# Tuning a minibinder, step by step

The target, 2-C-methyl-D-erythritol 2,4-cyclodiphosphate synthase from Actinomycetota: MRIGTGFDIHRHKSDIDLFIGTVKIEGPGFIAHSDGDIVAHALIDALLGTVALGDIGDFFPSDDEKWSNASGEELVLIIKDKVYEAGLNIENIDVIVLSNIVNISSIKEKIKTSIAELLEIPPSVVSIKGKTTDGYGVLGEEEASASFVTVLGSIN

The starting 66-residue minibinder: HDLTEEEARQQLREIQEGRDVIIDYFNEAGGASPEEAEAARQRAKRIVNEFPSEQVRRAALSFLNS

In silico complex, binder last:
Amino acid sequence: MRIGTGFDIHRHKSDIDLFIGTVKIEGPGFIAHSDGDIVAHALIDALLGTVALGDIGDFFPSDDEKWSNASGEELVLIIKDKVYEAGLNIENIDVIVLSNIVNISSIKEKIKTSIAELLEIPPSVVSIKGKTTDGYGVLGEEEASASFVTVLGSIN
Amino acid sequence: HDLTEEEARQQLREIQEGRDVIIDYFNEAGGASPEEAEAARQRAKRIVNEFPSEQVRRAALSFLNS
């Protein structure tokens, strides 16, 4: 078996579209060079980790303007092709979102379905969990959200 | 290479520790001076660099270096 993991966190800002797990959601978006989709970005790192192909920066360098406006969906689809070419079979995906801004419970089925469709896997192997941050500091004061993604897989 | 059960358990412990390190770094850097934020980032990197699993180190460092 193989395990991959990814981590991402961004601050929210008003008047920016919010994307989480490739789903557009009501609420303040993320301050980032791209759409700031914390779940998509963490998922990419987790997928690459299962097959030891590096990290998101190896494929989508931040100094390459080609990717500065790319959606998380576009990046996930590119990485899906790479990891499937490497022989990855996804067993399950676990997603944790820490947010005081976004009510994950109300949207987790949409996120689950979107990820499952993009990766061409059953929704039953994708788990989405939300938790409040409740902490002090920037997560509490500056309104940030984080995502942690873990992928379990095997190689043909 | 496929993981043994013990290697998988070790990676899962490192993933949990990596999550905690990243949350602590983000909270410490919030509202901090540039020097304090950089010190917090370097402390997080020193912890992560001690993880045995390369892929867990890469994932955590990918975030910390961004």

The site is a sheet face carrying the target's Ile3, Thr5, Phe7, Ile9 and Phe148, bordered by loops holding Asp55 and Val138. The binder meets it mainly with helices 1 and 3. All structures and binding effects here are predictions, and experiments might disagree. Each step substitutes binder residues in the parent, the best design so far.

## Step 1

Ala8 contacts target Met1, Ile23 target Leu98 and Phe148, and Ala59 target Thr5 and Phe7; Gly30 grazes target Val138. Do Ala8 to Met, Ile23 to Tyr, Gly30 to Phe and Ala59 to Phe tighten predicted binding?

Result: No, it is far weaker, with no reliable pose. The added bulk may crowd the interface.

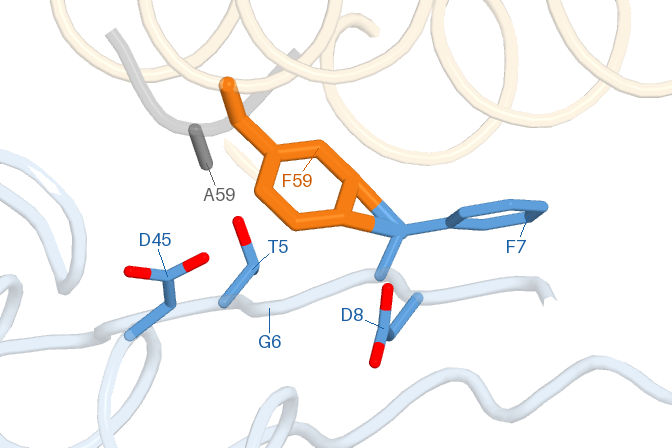
Ala59 to Phe near target Thr5 and Phe7, with the old side chain gray, the new orange and target residues blue. In every panel, a dashed line is a polar contact in that particular model; some don't hold up in repeat predictions, and the text doesn't count them.

## Step 2

Phe26 packs against target Ile9, Val138 and Leu139; Asn27 skims the Val138 loop. Is predicted binding better with Phe26 to Gln and Asn27 to Trp?

Result: No, about the same. Gln26 hydrogen-bonds to that loop's backbone, perhaps offsetting lost packing. Trp27 hardly makes contact.

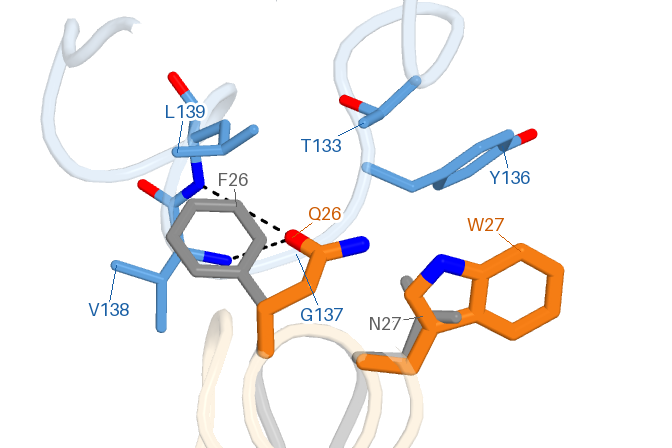
Phe26 to Gln and Asn27 to Trp by target Val138, with the old binder overlaid on the new pose.

## Step 3

Ala59 rests on target Thr5 and Phe7. True or false: Ala59 to Ser weakens predicted binding.

Result: True, and the pose becomes uncertain. Burying a hydroxyl may be costly in this parent.

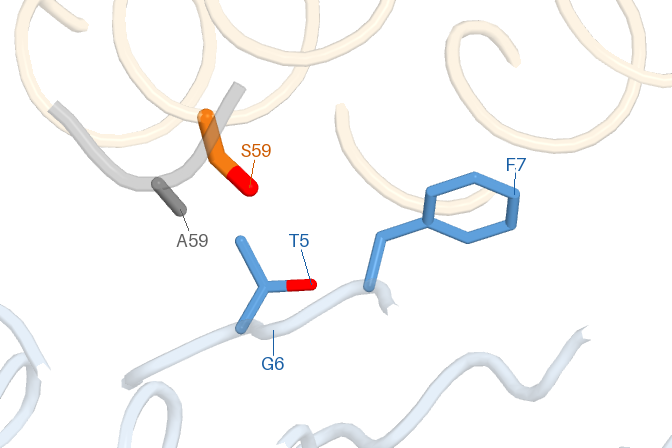
Ala59 to Ser beside target Thr5, Gly6 and Phe7.

## Step 4

Leu3 and Leu12 cover target Ile3, and Leu3 also touches target Met1. Do Leu3 to His and Leu12 to Phe tighten modelled binding?

Result: No, it is much weaker, without a dependable pose. Rings may fit this aliphatic cluster poorly.

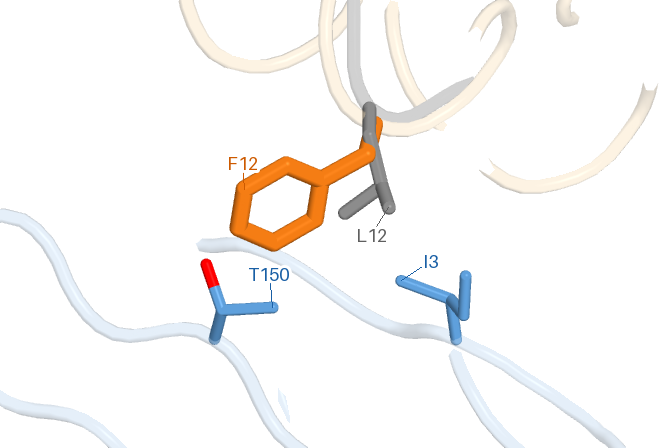
Leu12 to Phe near target Ile3, with the variant overlaid on the earlier pose.

## Step 5

Leu12 meets target Ile3; Ala59 meets target Thr5 and Phe7. Is predicted binding better with Leu12 to Met and Ala59 to Ile?

Result: No, worse, and no clear pose emerges. Position 59 may lack room, though either substitution could be responsible.

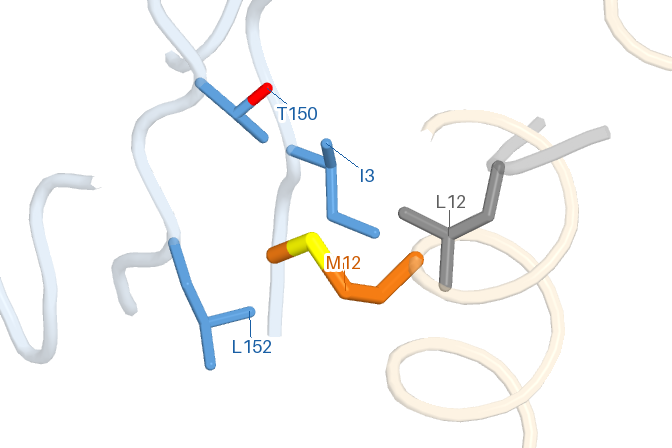
Leu12 to Met near target Ile3 and Thr150.

## Step 6

Phe26 and Asn27 face the target's Val138 loop, Pro52 has no stable contact, and Ala59 touches target Thr5 and Phe7. True or false: Phe26 to Leu, Asn27 to Lys, Pro52 to Asp and Ala59 to Ser together weaken predicted binding.

Result: False; it tightens, making this the parent. Leu26 packs on target Val138 and Leu139, Ser59 hydrogen-bonds to target Phe7's backbone, and Lys27 and Asp52 make no lasting contact. Ser59 alone was unfavorable, so its effect apparently depends on context, or the others outweigh it.

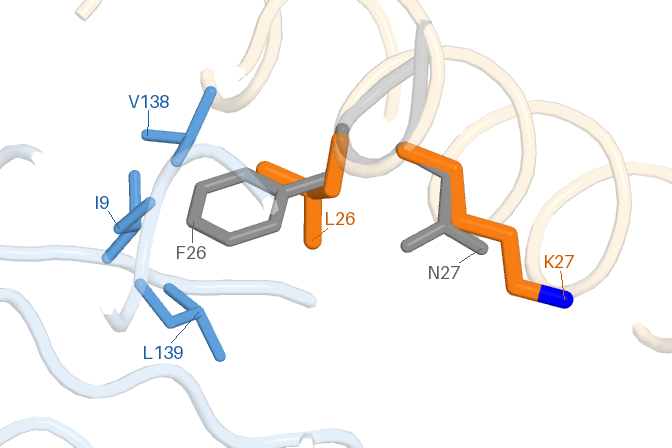
Phe26 to Leu and Asn27 to Lys near target Val138 and Leu139, with the old binder overlaid on the new pose.

## Step 7

Arg19 lies on target Phe7 and Phe148 and hydrogen-bonds to target Thr150; Gln55 bonds to the backbone of target Ile3 and Thr5. Do Arg19 to Tyr and Gln55 to Ser tighten predicted binding?

Result: No, it weakens. Tyr19 keeps only target Phe148, and Ser55 only target Gly49. The lost hydrogen bonds probably matter.

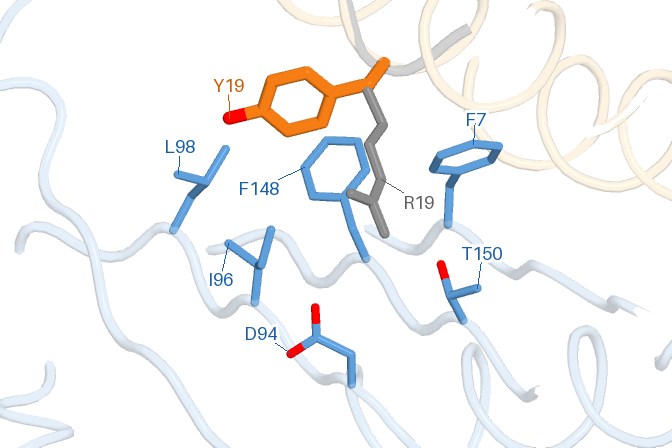
Arg19 to Tyr near target Phe148 and Thr150.

## Step 8

Phe63 contacts target Phe7, Asp8, Ile9 and Ala146. Is modelled binding better with Phe63 to Asn?

Result: No, far worse, with no trustworthy pose. A polar amide likely suits this largely nonpolar patch badly.

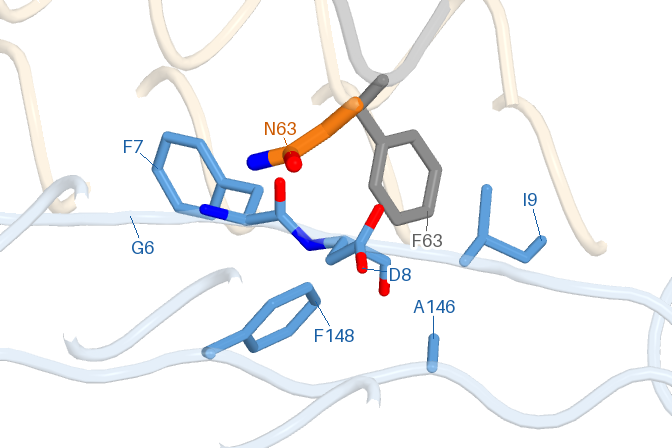
Phe63 to Asn near target Phe7 and Ile9, with the variant overlaid on the earlier pose.

## Step 9

Glu6 has no regular contact; Gln11 touches target Ile3 and hydrogen-bonds to its backbone. True or false: Glu6 to Ala with Gln11 to Met weakens predicted binding.

Result: False; it tightens, and both are kept. Met11 packs on target Ile3 without the hydrogen bond. Nonpolar cover may help there, though Ala6, away from the target, could also contribute by stabilizing its helix.

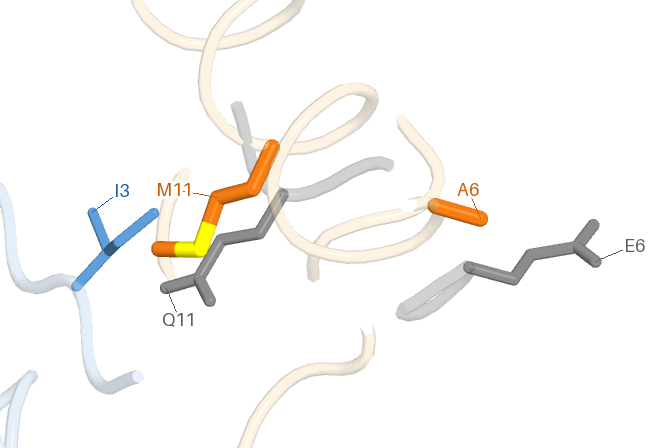
Gln11 to Met and Glu6 to Ala, with target Ile3.

## Step 10

Leu26 touches target Val138 and Leu139; Gln55 bonds to the backbone of target Ile3, Thr5 and Gly49. Do Leu26 to Phe and Gln55 to Met tighten predicted binding?

Result: No, it is far weaker, and the pose is unresolved. Earlier designs tolerate Phe26, so suspicion falls on Met55, which cannot replace the amide's hydrogen bonds.

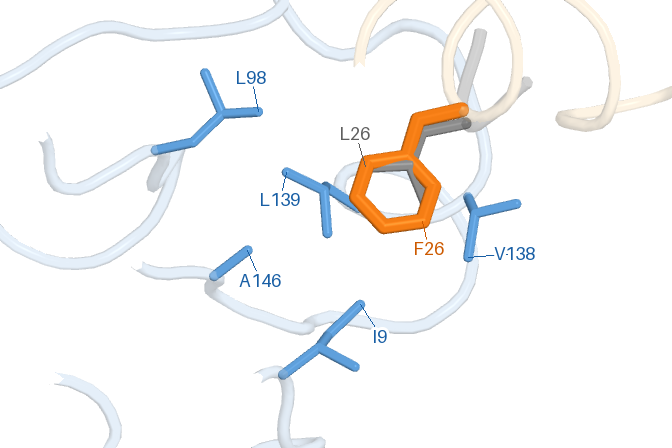
Leu26 to Phe near target Ile9, Val138 and Leu139.

## Step 11

Phe63 sits against target Phe7, Asp8, Ile9 and Ala146. Is predicted binding better with Phe63 to Tyr?

Result: No, worse. Tyr63 retains only target Phe7 and Ile9, while Ser59 and Ala60 stop packing on target Phe7. The hydroxyl may nudge helix 3 away.

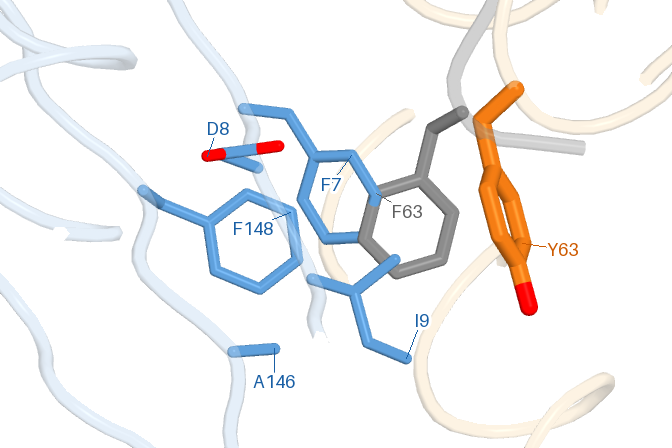
Phe63 to Tyr near target Phe7 and Ile9.

## Step 12

Arg19 salt-bridges target Asp94, Ile22 and Phe63 touch target Phe7, and Arg58 grazes target Asp55. True or false: Arg19 to Glu, Ile22 to Leu, Arg58 to Ile and Phe63 to Leu together weaken predicted binding.

Result: True, greatly. Glu19 loses the bridge and may repel target Asp94. Leu22 keeps its contacts, Ile58 disengages, and Leu63 loses target Asp8 and Ala146.

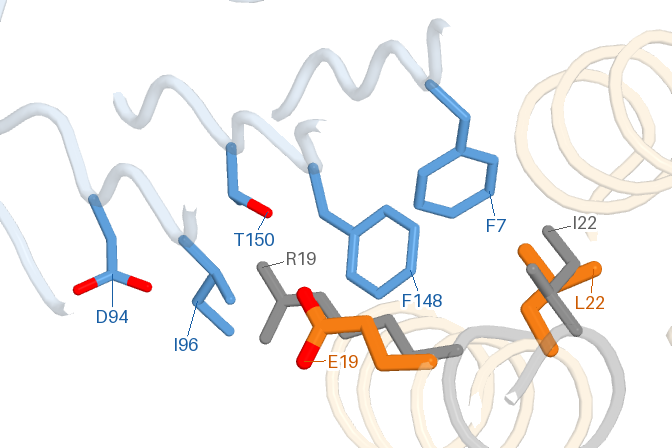
Arg19 to Glu and Ile22 to Leu near target Phe7, Asp94 and Phe148.

## Step 13

Leu3 touches target Ile3, Gly30 skims target Val138, Arg58 skims target Asp55, and Ser59 bonds to target Thr5's backbone. Do Leu3 to Tyr, Gly30 to Phe, Arg58 to Lys and Ser59 to Ala tighten modelled binding?

Result: No, it weakens. Tyr3 keeps its contacts and Phe30 reaches target Tyr136, but Lys58 disengages. Hydrogen bonds lost at Ala59, Arg19 and Gln55 may outweigh the new packing.

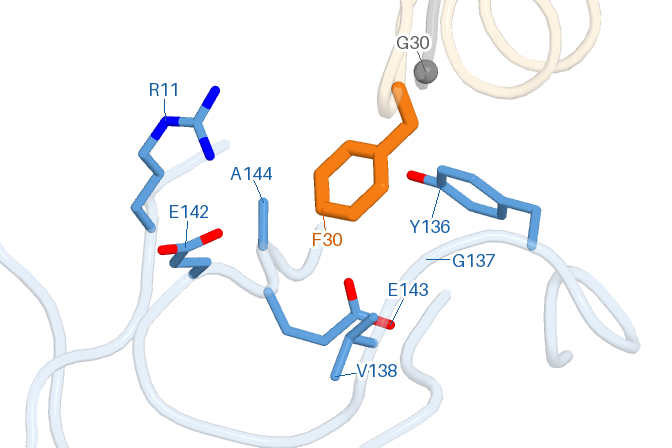
Gly30 to Phe near target Tyr136 and Gly137.

## Step 14

His1, at the binder's tip, touches target Arg2. Is predicted binding better with His1 to Asn?

Result: No, about the same, so His1 stays. Asn1 only brushes target Arg2, suggesting this contact matters little.

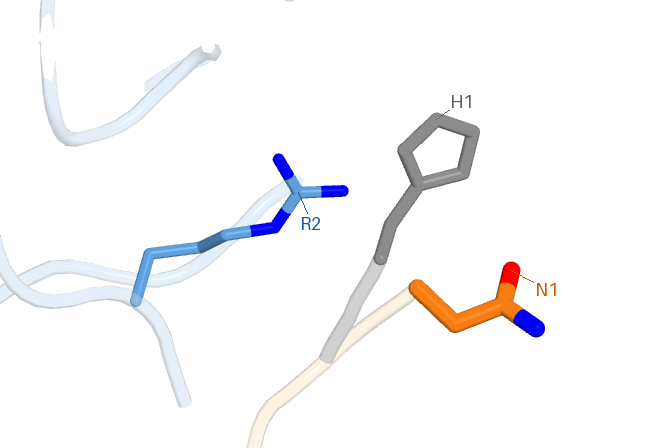
His1 to Asn beside target Arg2.

## Step 15

Leu12 touches target Ile3, Ile15 target Thr5, and Arg19 target Asp94 and Phe148; Gly30 grazes target Val138. True or false: Leu12 to Met, Ile15 to Leu, Arg19 to Met and Gly30 to Arg together weaken predicted binding.

Result: True, severely, leaving no credible pose. Losing Arg19's polar tip is one possible cause.

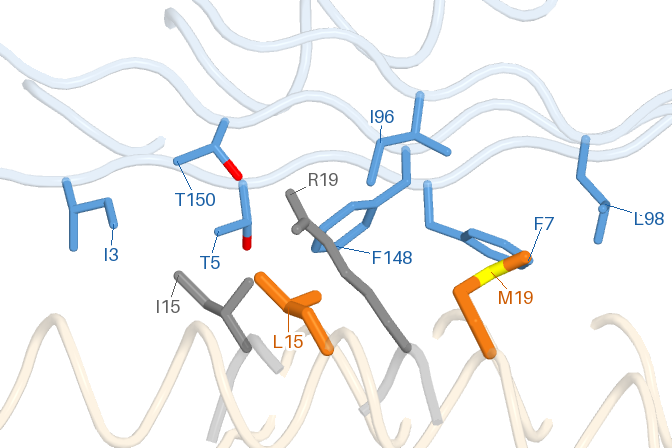
Arg19 to Met and Ile15 to Leu near target Thr5, Phe7 and Phe148.

## Step 16

Met11 covers target Ile3, Arg19 and Ile22 meet target Phe148, and Arg58 brushes target Asp55. Do Met11 to Tyr, Arg19 to Phe, Ile22 to Phe and Arg58 to Tyr tighten predicted binding?

Result: No, it is far weaker, with no settled pose. So many rings may not fit against the sheet.

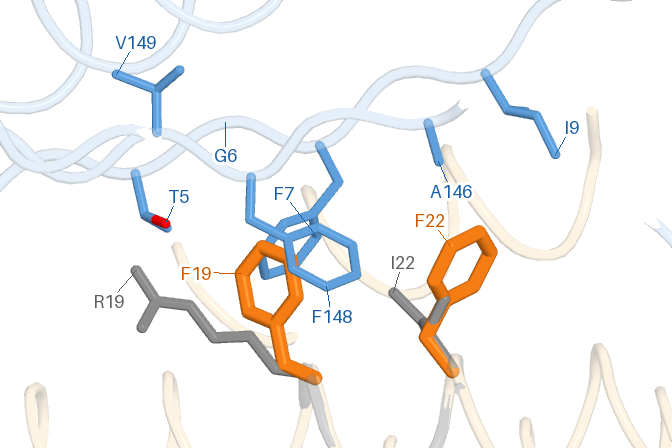
Arg19 to Phe and Ile22 to Phe near target Phe7 and Phe148, with the variant overlaid on the earlier pose.

## Step 17

Phe63 covers target Phe7, Asp8, Ile9 and Ala146. Is predicted binding better with Phe63 to Val?

Result: Yes, far better, and this becomes the parent. Val63 keeps all but target Ala146. Leu26 now reaches target Ile9 and Arg19 target Phe7, although Arg19 loses its bonds to target Asp94 and Thr150. A compact nonpolar side chain may let the helices seat better.

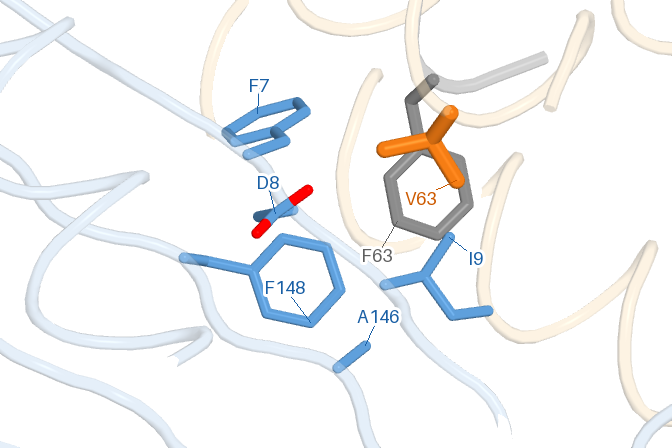
Phe63 to Val near target Phe7, Asp8 and Ile9.

## Step 18

Leu3 touches target Ile3; Arg19 spans target Phe7, Ile96 and Phe148; Arg58 salt-bridges target Asp55; Ser66 grazes target Ile9. True or false: Leu3 to Met, Arg19 to Gln, Arg58 to Ile and Ser66 to His together weaken predicted binding.

Result: True, by a wide margin. Met3 adds target Arg2, but Gln19 keeps only target Phe148, and Ile58 and His66 disengage. Losing the arginines' reach and charge is a plausible cause.

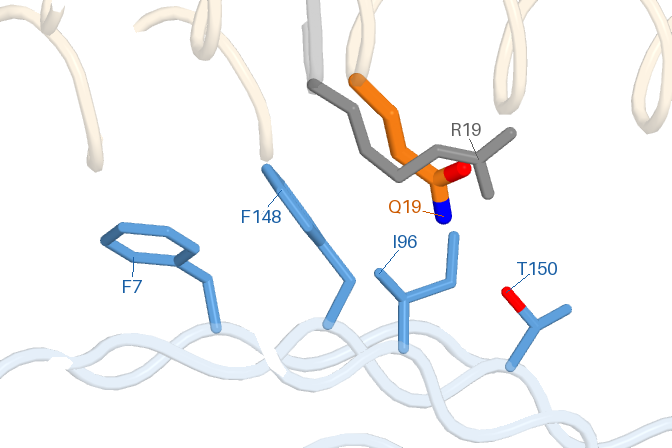
Arg19 to Gln near target Phe7, Ile96 and Phe148.

## What this target wants

The best design comes from step 17 and is predicted, with a confident interface, to bind far better than the start. It carries Ala6, Met11, Leu26, Lys27, Asp52, Ser59 and Val63.

Its sequence: HDLTEAEARQMLREIQEGRDVIIDYLKEAGGASPEEAEAARQRAKRIVNEFDSEQVRRSALSVLNS

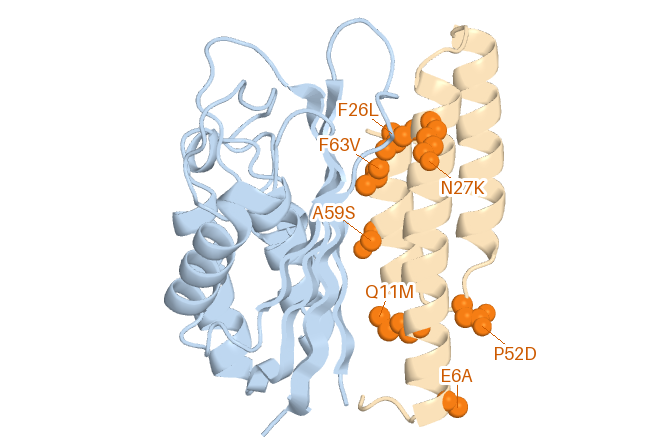
The final complex, target pale blue and binder pale orange, with side chains that differ from the start as orange spheres.

The predictions favor aliphatic cover for the sheet: binder Leu3, Met11 and Leu12 on target Ile3, Ile15 and Ile22 around target Phe7, and Leu26 by target Ile9 and Val138. The clearest single gain is compact, nonpolar Val63, where Asn and Tyr both fare worse than Phe.

They also favor binder Gln55 and a small Ser59 bonding to the target's strand backbone, long Arg19 across target Ile96 and Phe148, and Arg58 beside target Asp55. These preferences are less certain, since they rest on combined substitutions, and Ser59 alone is unfavorable in the starting design. The changes to avoid are bulk at 59, polar groups at 63, several new rings at once, and replacing Arg19 or Gln55.